The target was a dihydropyrimidine dehydrogenase domain-containing protein from Pseudomonadota.

Target sequence: MTERMLKFVSLAQAMPDKRPAPQRRTDFDEIYRAFAQEKAAEQASRCSQCGVPFCQIHCPLQNNIPDWLRLAAEGRWEEAYAVSSSTNSMPEICGRICPQDRLCEGNCVIEKGFESVTIGAVEKHITDLAWARGWIKPITPPLERDQSVGIIGAGPAGLACAERLRRKGYQVAIYDRYDRIGGLLIYGIPNFKLEKDVVLRRGQRLIESGVKFHMNVDVGRDITLGALRQRMMRC

Starting binder: GRTLEITVKVINSKGGIDSMIVLVNMGDDDDDDDKKELIEIIIDGARQGYAILPSDDDDSFIIIIKSDEIIEDN

A model of the two together, with the target as the first chain:
């Protein structure tokens, strides 16, 4: 019987394959996705389940990395997504842009002898699969609260707050002086590292969840904070 | 009815500051447990958002919350 974990001794580190020239990419889209999923499970199986775990300790979000690596290695993708997303509203974005070599991957216990688990690549894969399978749905909280929330800023912090508040039934509106949802995810990170559509689909999901976006509104210039507060408090 | 104005400040190890404002219409019948839960949600969202953005030499930050209550006259 093949072990599902501890394969770092016999299985080398690997990153996902990059597609070659555009023609070959077009020809192999479906095959690549199926192959990448199998490779992600294999890479997850390299985790030693060390019991510490330094990867979680060195994550600013206290990501339950060993748990979802185990689930991924066992092919339990929907459960892996549920665990990965429990502390992180945008795991597929973290998987693309986090400096894992200084955080989770750099502190993995197998790093010195066997190269680290490719935690970021597996995290990205879990969440992109969840999108493809339709597991990431608009938020429908069980109860709607009477309280409402206005968030000034449509950057990643504002988006994460909006998601978590919406899950708890708050009515949420976001205001931003710029014309695009995502803040520095859109304006400060190159497309080859983080495709803009990955950010925009998170914004669209929030819209479908009932979050209202007021872009091109400079709070403090176009409307004062006090005026916005009064509009939110109308009886 | 009352409004909370919550200022979230993020201070990195080099003293750089970024901030976000969250306005909450609390209504008339909130209790302390609802306010505490709300603040915890906002802290969690701020941590997620500021932790995700790349930093050259700084992977630590402190989140400071200031909340002010404003009570509407009847």
């Amino acid at each position: 019987m093949t072990e599902r974990m501890l394969k770092f001794v016999s299985l080398a580190q690997a990153m996902p394959d990059k597609r070659p020239a555009p023609q070959r990419r077009t020809d192999f889209d479906e095959i690549y996705r199926a192959f990448a999923q199998e490779k992600a499970a294999e890479q997850a199986s390299r985790c030693s389940q060390c019991g510490v775990p330094f990867c979680q300790i060195h994550c600013p979000l206290q990501n339950n990395i060993p748990d979802w690596l185990r689930l991924a290695a066992e092919g339990r993708w929907e459960e892996a997504y549920a665990v990965s997303s429990s502390t992180n509203s945008m795991p597929e974005i973290c998987g693309r842009i986090c400096p894992q070599d200084r955080l989770c991957e750099g502190n993995c216990v197998i790093e010195k002898g066997f190269e680290s688990v490719t935690i970021g690549a597996v995290e990205k894969h879990i969440t992109d699969l969840a999108w493809a399978r339709g597991w990431i749905k608009p938020i429908t909280p069980p109860l709607e609260r009477d309280q409402s929330v206005g968030i000034i800023g449509a950057g990643p912090a504002g988006l994460a707050c909006a998601e978590r508040l919406r899950r708890k039934g708050y009515q949420v509106a976001i205001y931003d002086r710029y014309d695009r949802i995502g803040g520095l995810l859109i304006y400060g990170i190159p497309n080859f590292k983080l495709e803009k559509d990955v950010v925009l689909r998170r914004g669209q999901r929030l819209i479908e969840s009932g979050v209202k976006f007021h872009m091109n509104v400079d709070v403090g210039r176009d409307i004062t904070l006090g005026a916005l507060r009064q509009r939110m408090m109308r009886c | 009815g009352r409004t909370l104005e919550i200022t979230v400040k993020v201070i990195n190890s080099k003293g750089g500051i970024d901030s976000m404002i969250v306005l909450v219409n609390m209504g008339d019948d909130d209790d302390d447990d609802d306010k505490k839960e709300l603040i915890e949600i906002i802290i969690d969202g701020a941590r997620q958002g500021y932790a995700i953005l790349p930093s050259d030499d700084d992977d630590s930050f402190i989140i400071i919350i200031k909340s002010d209550e404003i009570i509407e006259d009847n």

All structures were modeled, so every effect on binding is a prediction, not a measurement.

The first design changed the binder at Val22→Ile, Asn25→Asp, Gly45→Asn and Arg47→Val. Asn25 had hydrogen-bonded to the backbone of target Met232, and Arg47 had rested on target Leu61. Predicted affinity fell. Both contacts disappeared, plausibly contributing to the decline, and the starting binder remained the current lead.

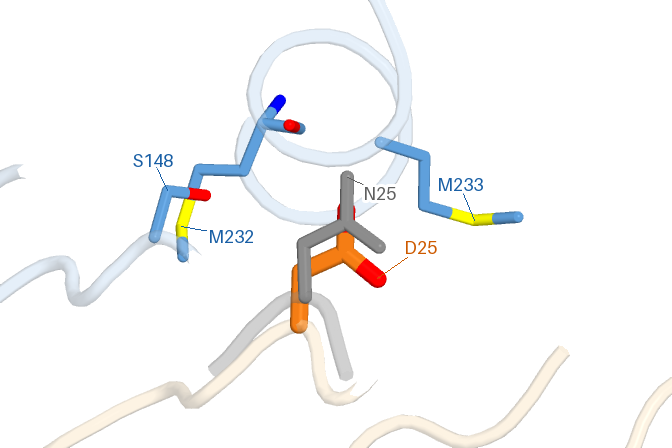
Asn25→Asp near target Ser148, Met232 and Met233, with the old side chain gray, the new one orange and the target blue. These views use one predicted model apiece and draw its polar contacts as dashes; the description keeps to bonds found in a majority of the models.

The second design combined Asn25→Thr, Gly45→Ala, Gln48→Glu and Phe61→Tyr. In the binder's helix, Gly45 had grazed target Ala160 and Cys161, while Gln48 had hydrogen-bonded to target Ser89. Computed binding went up, making this the current lead. Glu48 kept those bonds and added a salt bridge to target Arg164, Ala45 packed more closely, and Thr25 gained a hydrogen bond to the backbone of target Ser148. Any of these could have helped.

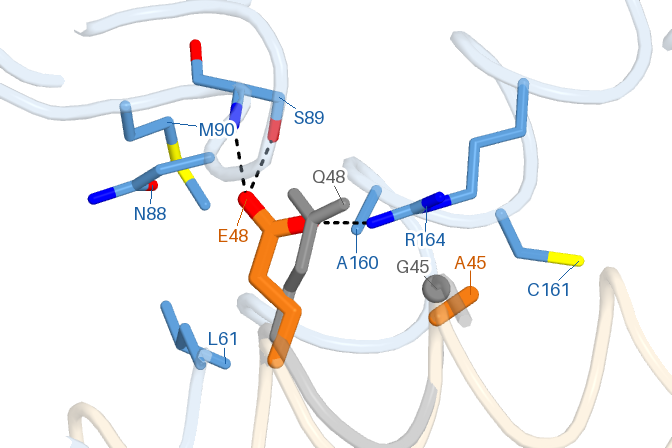
Gln48→Glu and Gly45→Ala with target Ser89, Ala160, Cys161 and Arg164.

Met20→Val, Val24→Asn, Glu48→Trp and Gly49→Val came next. Met20 had covered target Ile151, Ala157 and Cys161, and Glu48 had bridged target Ser89 and Arg164. Predicted affinity fell sharply. Val20 reached only Ile151. Trp48 touched more nonpolar surface but gave up the Ser89 bonds and the salt bridge, suggesting that bulk could not replace polar pairing.

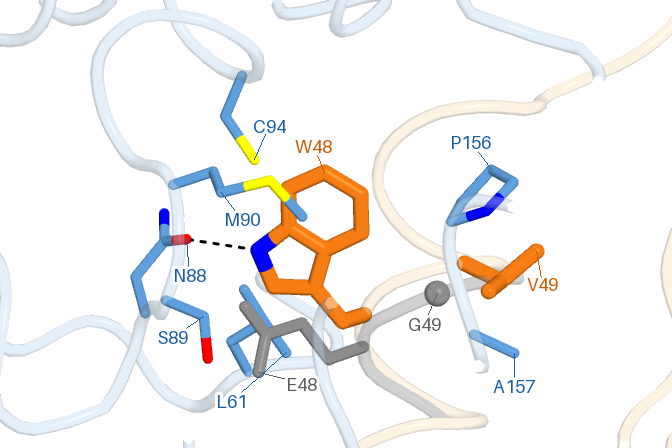
Glu48→Trp and Gly49→Val with target Ser89, Met90, Pro156 and Ala157.

Another design carried Thr3→Leu, Asp18→Gln, Pro54→Lys and Ile70→Phe. Thr3 and Ile70 had both leaned on target Arg229, and Pro54 on target Ile189. Computed binding went up, and all four changes entered the current lead. Leu3 extended to target Met232 and Met233, and Phe70 also reached Met233. Covering these greasy methionines probably outweighed the lost proline contact.

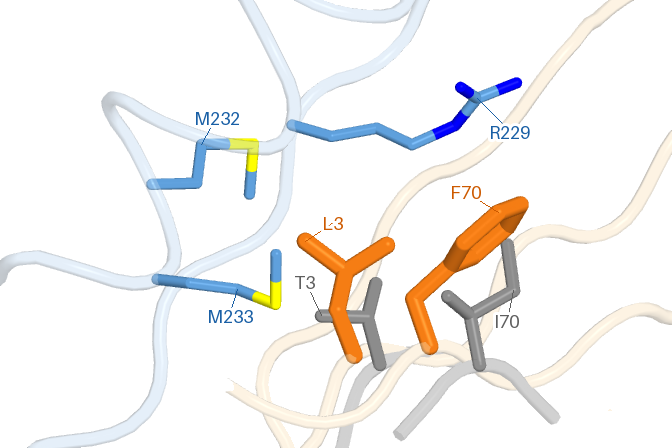
Thr3→Leu and Ile70→Phe with target Arg229, Met232 and Met233.

Met20→Phe, Leu23→Phe, Gly49→Lys and Leu53→Asn were tested together. Leu23 had sat against target Leu225, Leu228 and Met232, and Leu53 against target Pro156, Leu184 and Leu185. Predicted affinity fell. Phe23 lost Met232 while gaining other neighbors, and Asn53 made no lasting contact. Leaving the hydrophobic patch beside Leu53 uncovered was a likely cost.

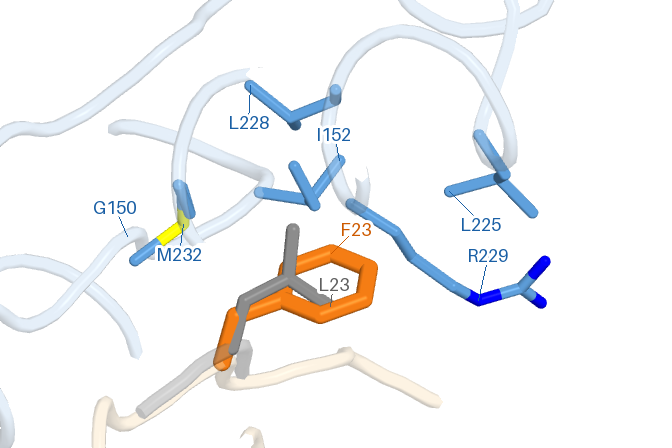
Leu23→Phe with target Ile152, Leu225, Leu228 and Met232.

The next changes were Leu3→Met, Glu37→Trp and Ile52→Phe. Glu37 had formed a salt bridge with target Lys168, and Ile52 had touched target Met90 and Cys94. Computed binding was essentially unchanged, so the current lead stayed. Met3 kept leucine's partners, while Phe52 added target Ile93, Ile97, Pro156 and Leu185. The lost salt bridge may have offset this extra packing.

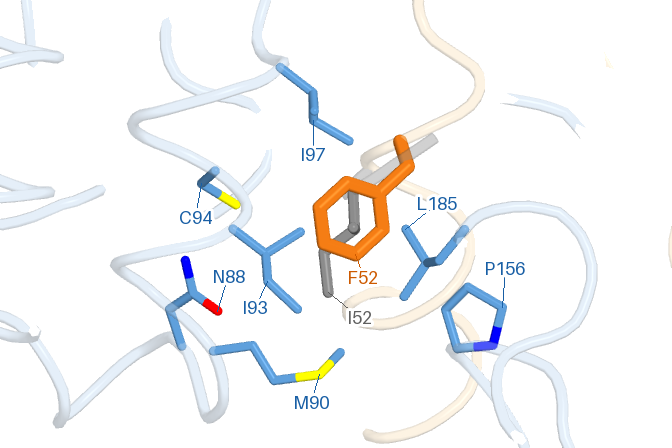
Ile52→Phe with target Met90, Ile93, Cys94, Ile97 and Leu185.

Val24→Leu, Ala46→Trp, Leu53→Tyr and Asp56→Tyr followed. Val24 had contacted target Val149 and Tyr170, and Leu53 its patch around target Leu185. Computed binding went down. Leu24 traded Tyr170 for target Leu165, and Tyr53 lost Leu185. The larger side chains apparently fitted less well, even though Tyr56 settled against target Pro99 and Arg102.

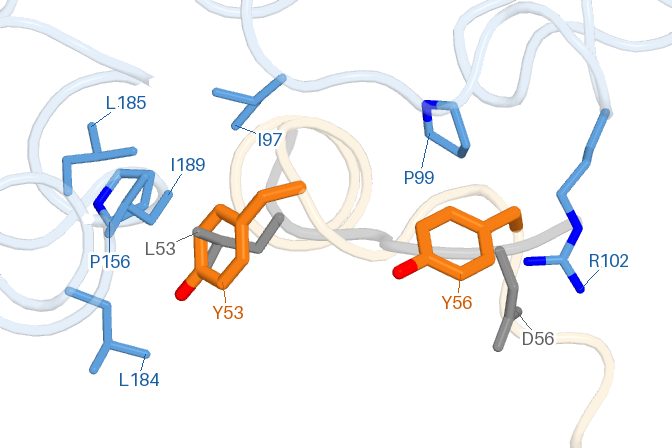
Leu53→Tyr and Asp56→Tyr with target Pro99, Arg102, Pro156 and Leu184.

A further design introduced Leu3→Phe, Glu5→His and Ile42→Thr. Leu3 had covered target Arg229, Met232 and Met233, with Glu5 salt-bridged to Arg229. Predicted affinity held level, and the changes were not kept. Phe3 retained all three partners and His5 hydrogen-bonded to Arg229, suggesting that this surface tolerated replacements that preserved similar interactions.

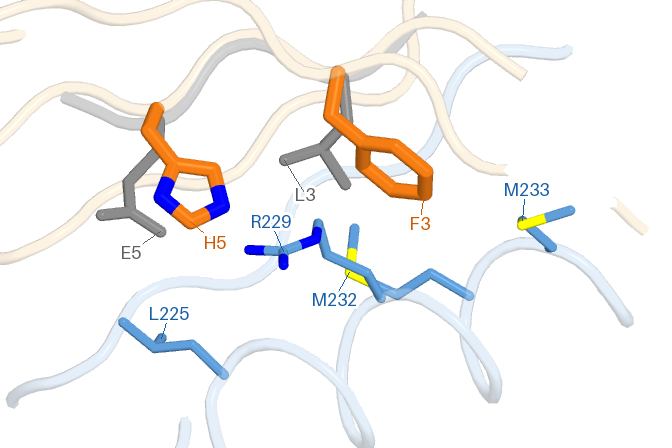
Leu3→Phe and Glu5→His with target Leu225, Arg229, Met232 and Met233.

Ala46→Arg, Gly49→Met, Asp57→Glu and Ile71→Gln were then combined. Ala46 and Gly49 had only brushed target Ala157, and Asp57 had touched target Arg102. Predicted affinity fell. Arg46 and Met49 pressed on Ala157, while Glu57 lost its contact. Binder residues 52 and 53 each shed a partner, hinting that added bulk displaced the helix.

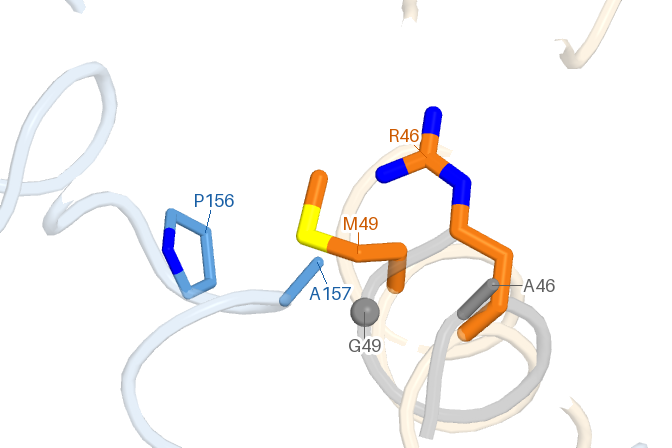
Gly49→Met and Ala46→Arg with target Pro156 and Ala157.

The next design contained Leu3→Tyr, Ile21→His, Met26→His and Asp57→Tyr. Ile21 had paired its backbone with target Ile152 and packed against it, while Leu3 had covered the two target methionines. Computed binding went down. His21 preserved both interactions, but Tyr3 contacted only target Arg229. Exposing Met232 and Met233 was one possible cause.

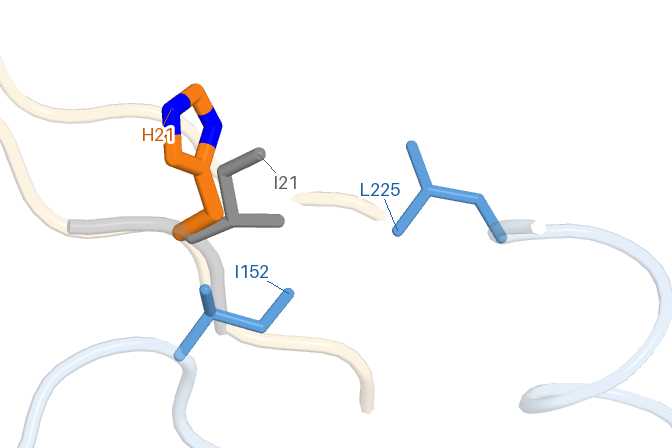
Ile21→His with target Ile152 and Leu225.

Thr25→Met, Gly27→Met, Ala45→Tyr and Gly49→Phe were made together. Thr25 had used its hydroxyl to bond to target Ser148, and Ala45 and Gly49 had faced the target helix spanning Pro156 to Cys161. Predicted affinity fell steeply. Met25 lacked the side-chain bond. Both rings contacted the target helix, but binder residues 22, 24 and 53 lost packing, consistent with crowding between the helices.

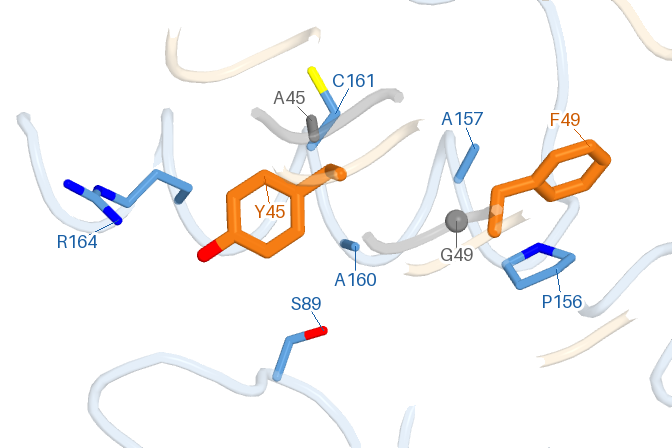
Ala45→Tyr and Gly49→Phe with target Pro156, Ala157, Ala160 and Cys161.

Glu5→Asp, Leu23→Asn, Leu38→Val and Phe70→Ile formed another design. Leu23 and Phe70 had packed along the target helix running from Leu225 to Met233. Computed binding went down by a wide margin. Asp5 and Val38 kept their predecessors' partners, but Asn23 retained only its backbone bond to target Gly150, and Ile70 barely reached target Arg229. Lost hydrophobic contact was the likeliest explanation.

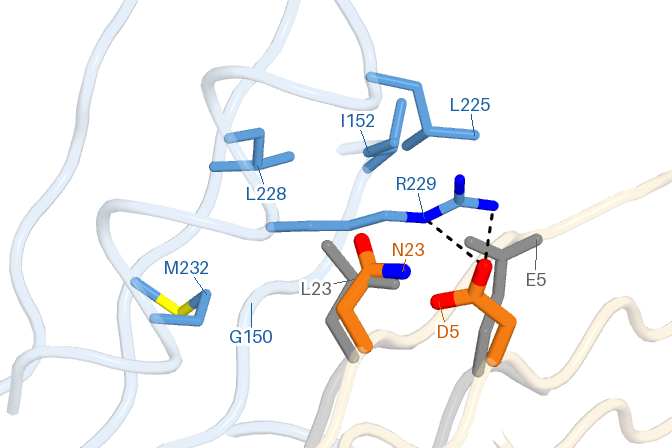
Leu23→Asn and Glu5→Asp with target Gly150, Leu225, Leu228 and Arg229.

The following design made Ala45→Gly, Gly49→Ala, Ile52→Met and Ser55→Asp. Ala45 had packed on target Ala160 and Cys161, Ile52 had touched target Met90 and Cys94, and Ser55 had hydrogen-bonded to target Arg102 through the backbone. Predicted affinity fell. Met52 added target Ile97 and Leu185, but Gly45 made only glancing contact and Asp55 lost the bond. Even alanine may have been too large at position 49.

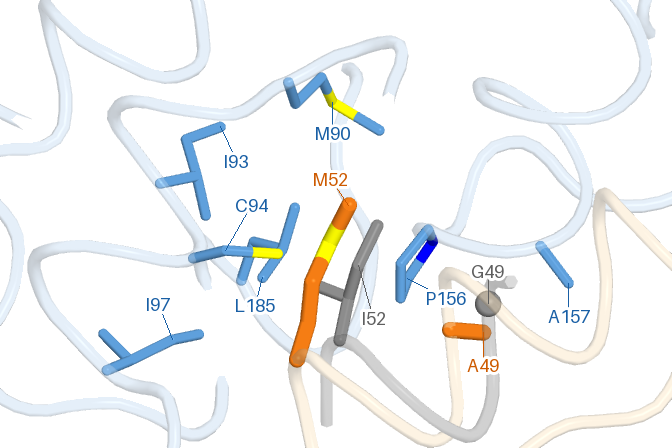
Ile52→Met and Gly49→Ala with target Met90, Ile97, Pro156 and Ala157.

Glu5→Leu, Ala45→Leu, Glu48→Thr and Lys54→Tyr were tried next. The two glutamates had paired with target Arg229 and Arg164, respectively. Computed binding went down markedly. Both salt bridges vanished, and the short Thr48 also lost the bonds to target Ser89. As with tryptophan, removing this polar network probably hurt, although Leu45 may also have crowded the interface.

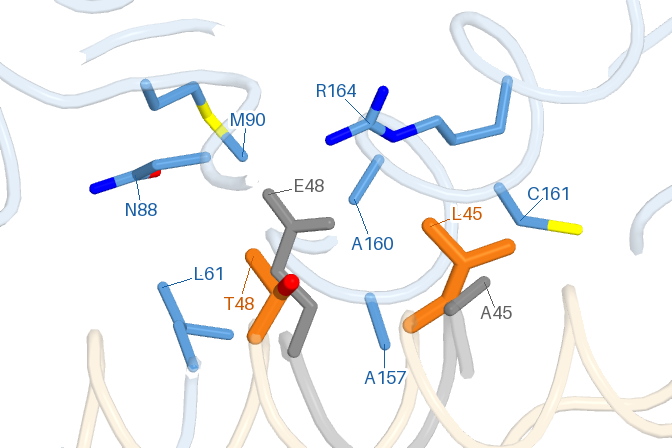
Glu48→Thr and Ala45→Leu with target Leu61, Ala160, Cys161 and Arg164.

Another design brought in Glu5→Lys, Val22→Ile, Val24→Leu and Gly27→Ser. Glu5 had paired with target Arg229, and the valines had touched target Cys161, Val149 and Tyr170. Predicted affinity fell. Lys5 could not form the salt bridge, Ile22 packed only loosely, and Leu24 again lost Tyr170. Both charge reversal and poorer strand fit were plausible causes.

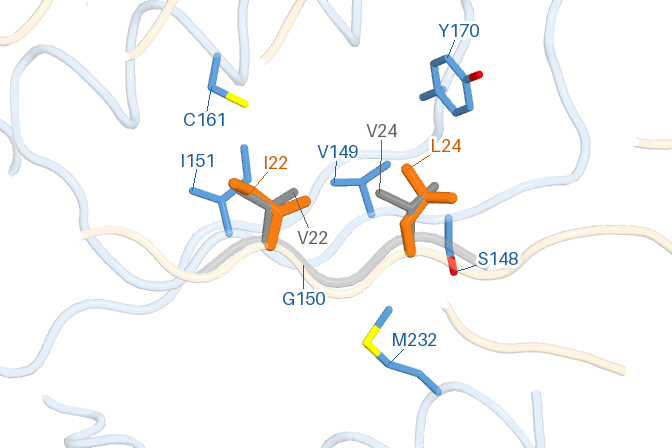
Val22→Ile and Val24→Leu with target Val149, Ile151, Cys161 and Tyr170.

Leu23→Arg, Met26→Ile, Glu37→Arg and Ala51→Ser were then tested. Leu23 had lain among nonpolar target side chains, Glu37 had paired with target Lys168, and Ala51 had touched target Pro60 and Leu61. Predicted affinity fell drastically. The binder could not be placed reliably, so its contacts were unknown. A charge in Leu23's hydrophobic site and repulsion from Lys168 were possible reasons.

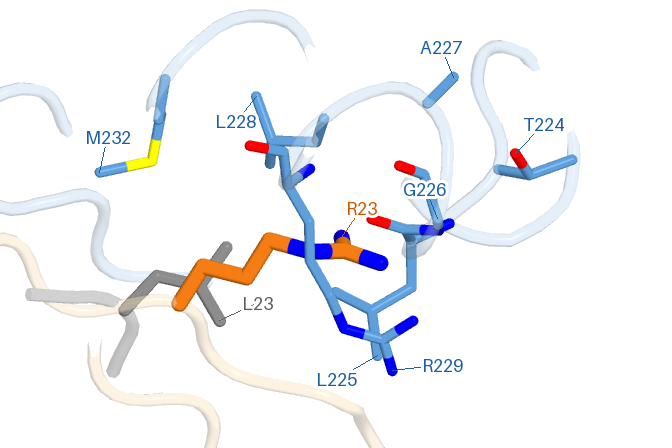
Leu23→Arg, overlaid on the current lead's pose, with target Leu225, Leu228, Arg229 and Met232.

The next design combined Met20→Phe, Ala51→Met and Ile52→Met. Met20 had touched target Ile151, Ala157 and Cys161, Ala51 target Pro60 and Leu61, and Ile52 target Met90 and Cys94. Computed binding went up, and this became the current lead. Phe20 lost Ile151, Met51 added target Cys98 and Leu103, and Met52 traded Cys94 for target Ile93, Pro156 and Leu185. Broader nonpolar coverage probably helped. Phe20 and Met52 had each appeared in designs with lower predicted affinity, which pointed to Met51 or the combination without isolating either.

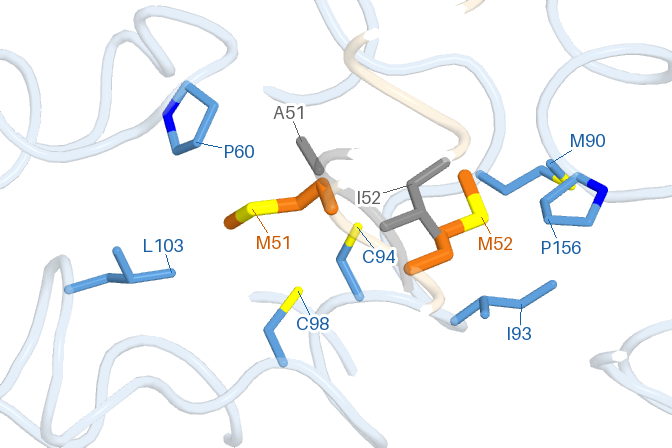
Ile52→Met and Ala51→Met with target Pro60, Met90, Ile93, Cys98 and Leu103.

Ile41→Leu, Ala45→Met, Ser55→Ile and Glu72→Thr followed. Ile41 had packed on target Arg164, Leu165 and Lys168, next to Ala45 on target Ala160 and Cys161. Computed binding went down. Leu41 kept its partners, but Met45 reached Arg164, and binder Asp44 lost its salt bridge to that arginine. The longer side chain may have disturbed the pairing.

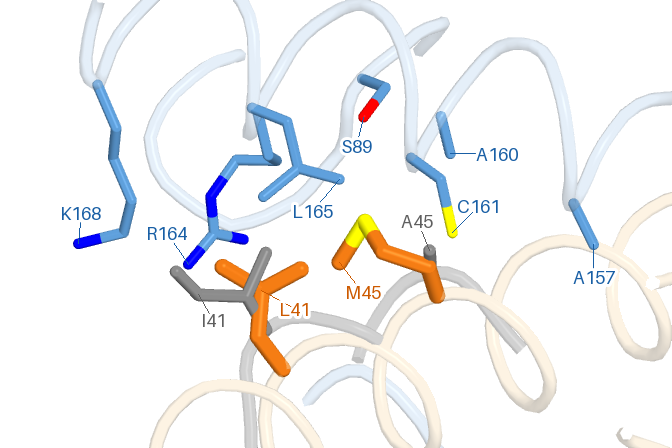
Ala45→Met and Ile41→Leu with target Ala160, Cys161, Arg164 and Lys168.

The best design overall was the one that added Phe20, Met51 and Met52 to the second and fourth designs' changes. Its modeled interface was confident, and its predicted affinity was far above the starting binder's.

Best binder: GRLLEITVKVINSKGGIQSFIVLVTMGDDDDDDDKKELIEIIIDAAREGYMMLKSDDDDSYIIIIKSDEFIEDN

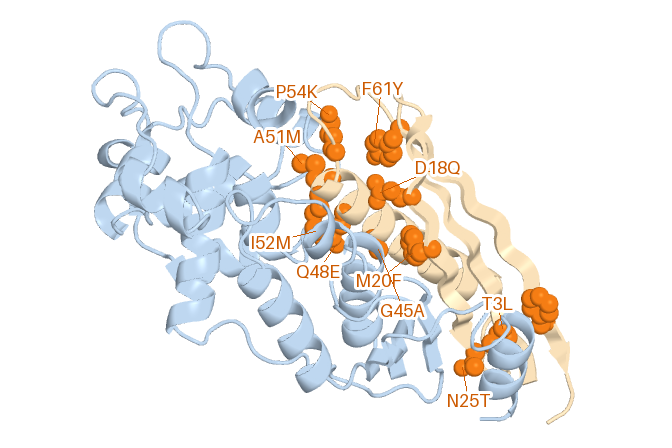
The final complex, with the target pale blue, the binder pale orange and side chains that differ from the start as orange spheres.

The predictions favored a binder strand pairing through residues 21, 23 and 25 with target Ile152, Gly150 and Ser148, with valines at 22 and 24 and threonine at 25. Nonpolar side chains suited three further sites: Leu23, Leu3 and Phe70 along the target's Leu225–Met233 helix, Met51 and Met52 near target Pro60 and Met90, and Leu53 against target Pro156 and Leu184. The favored polar anchor was Glu48 between target Ser89 and Arg164, supported by binder Glu5, Glu37 and Asp44 opposite target Arg229, Lys168 and Arg164.

Because changes came in groups, individual preferences remained inferences. The predictions argued against polar side chains at binder positions 23 and 53, against replacing Glu48, and against positive charges facing the target's basic residues. Where the helices met, they favored alanine at 45 and glycine at 49, since every design with anything larger there had lower computed binding.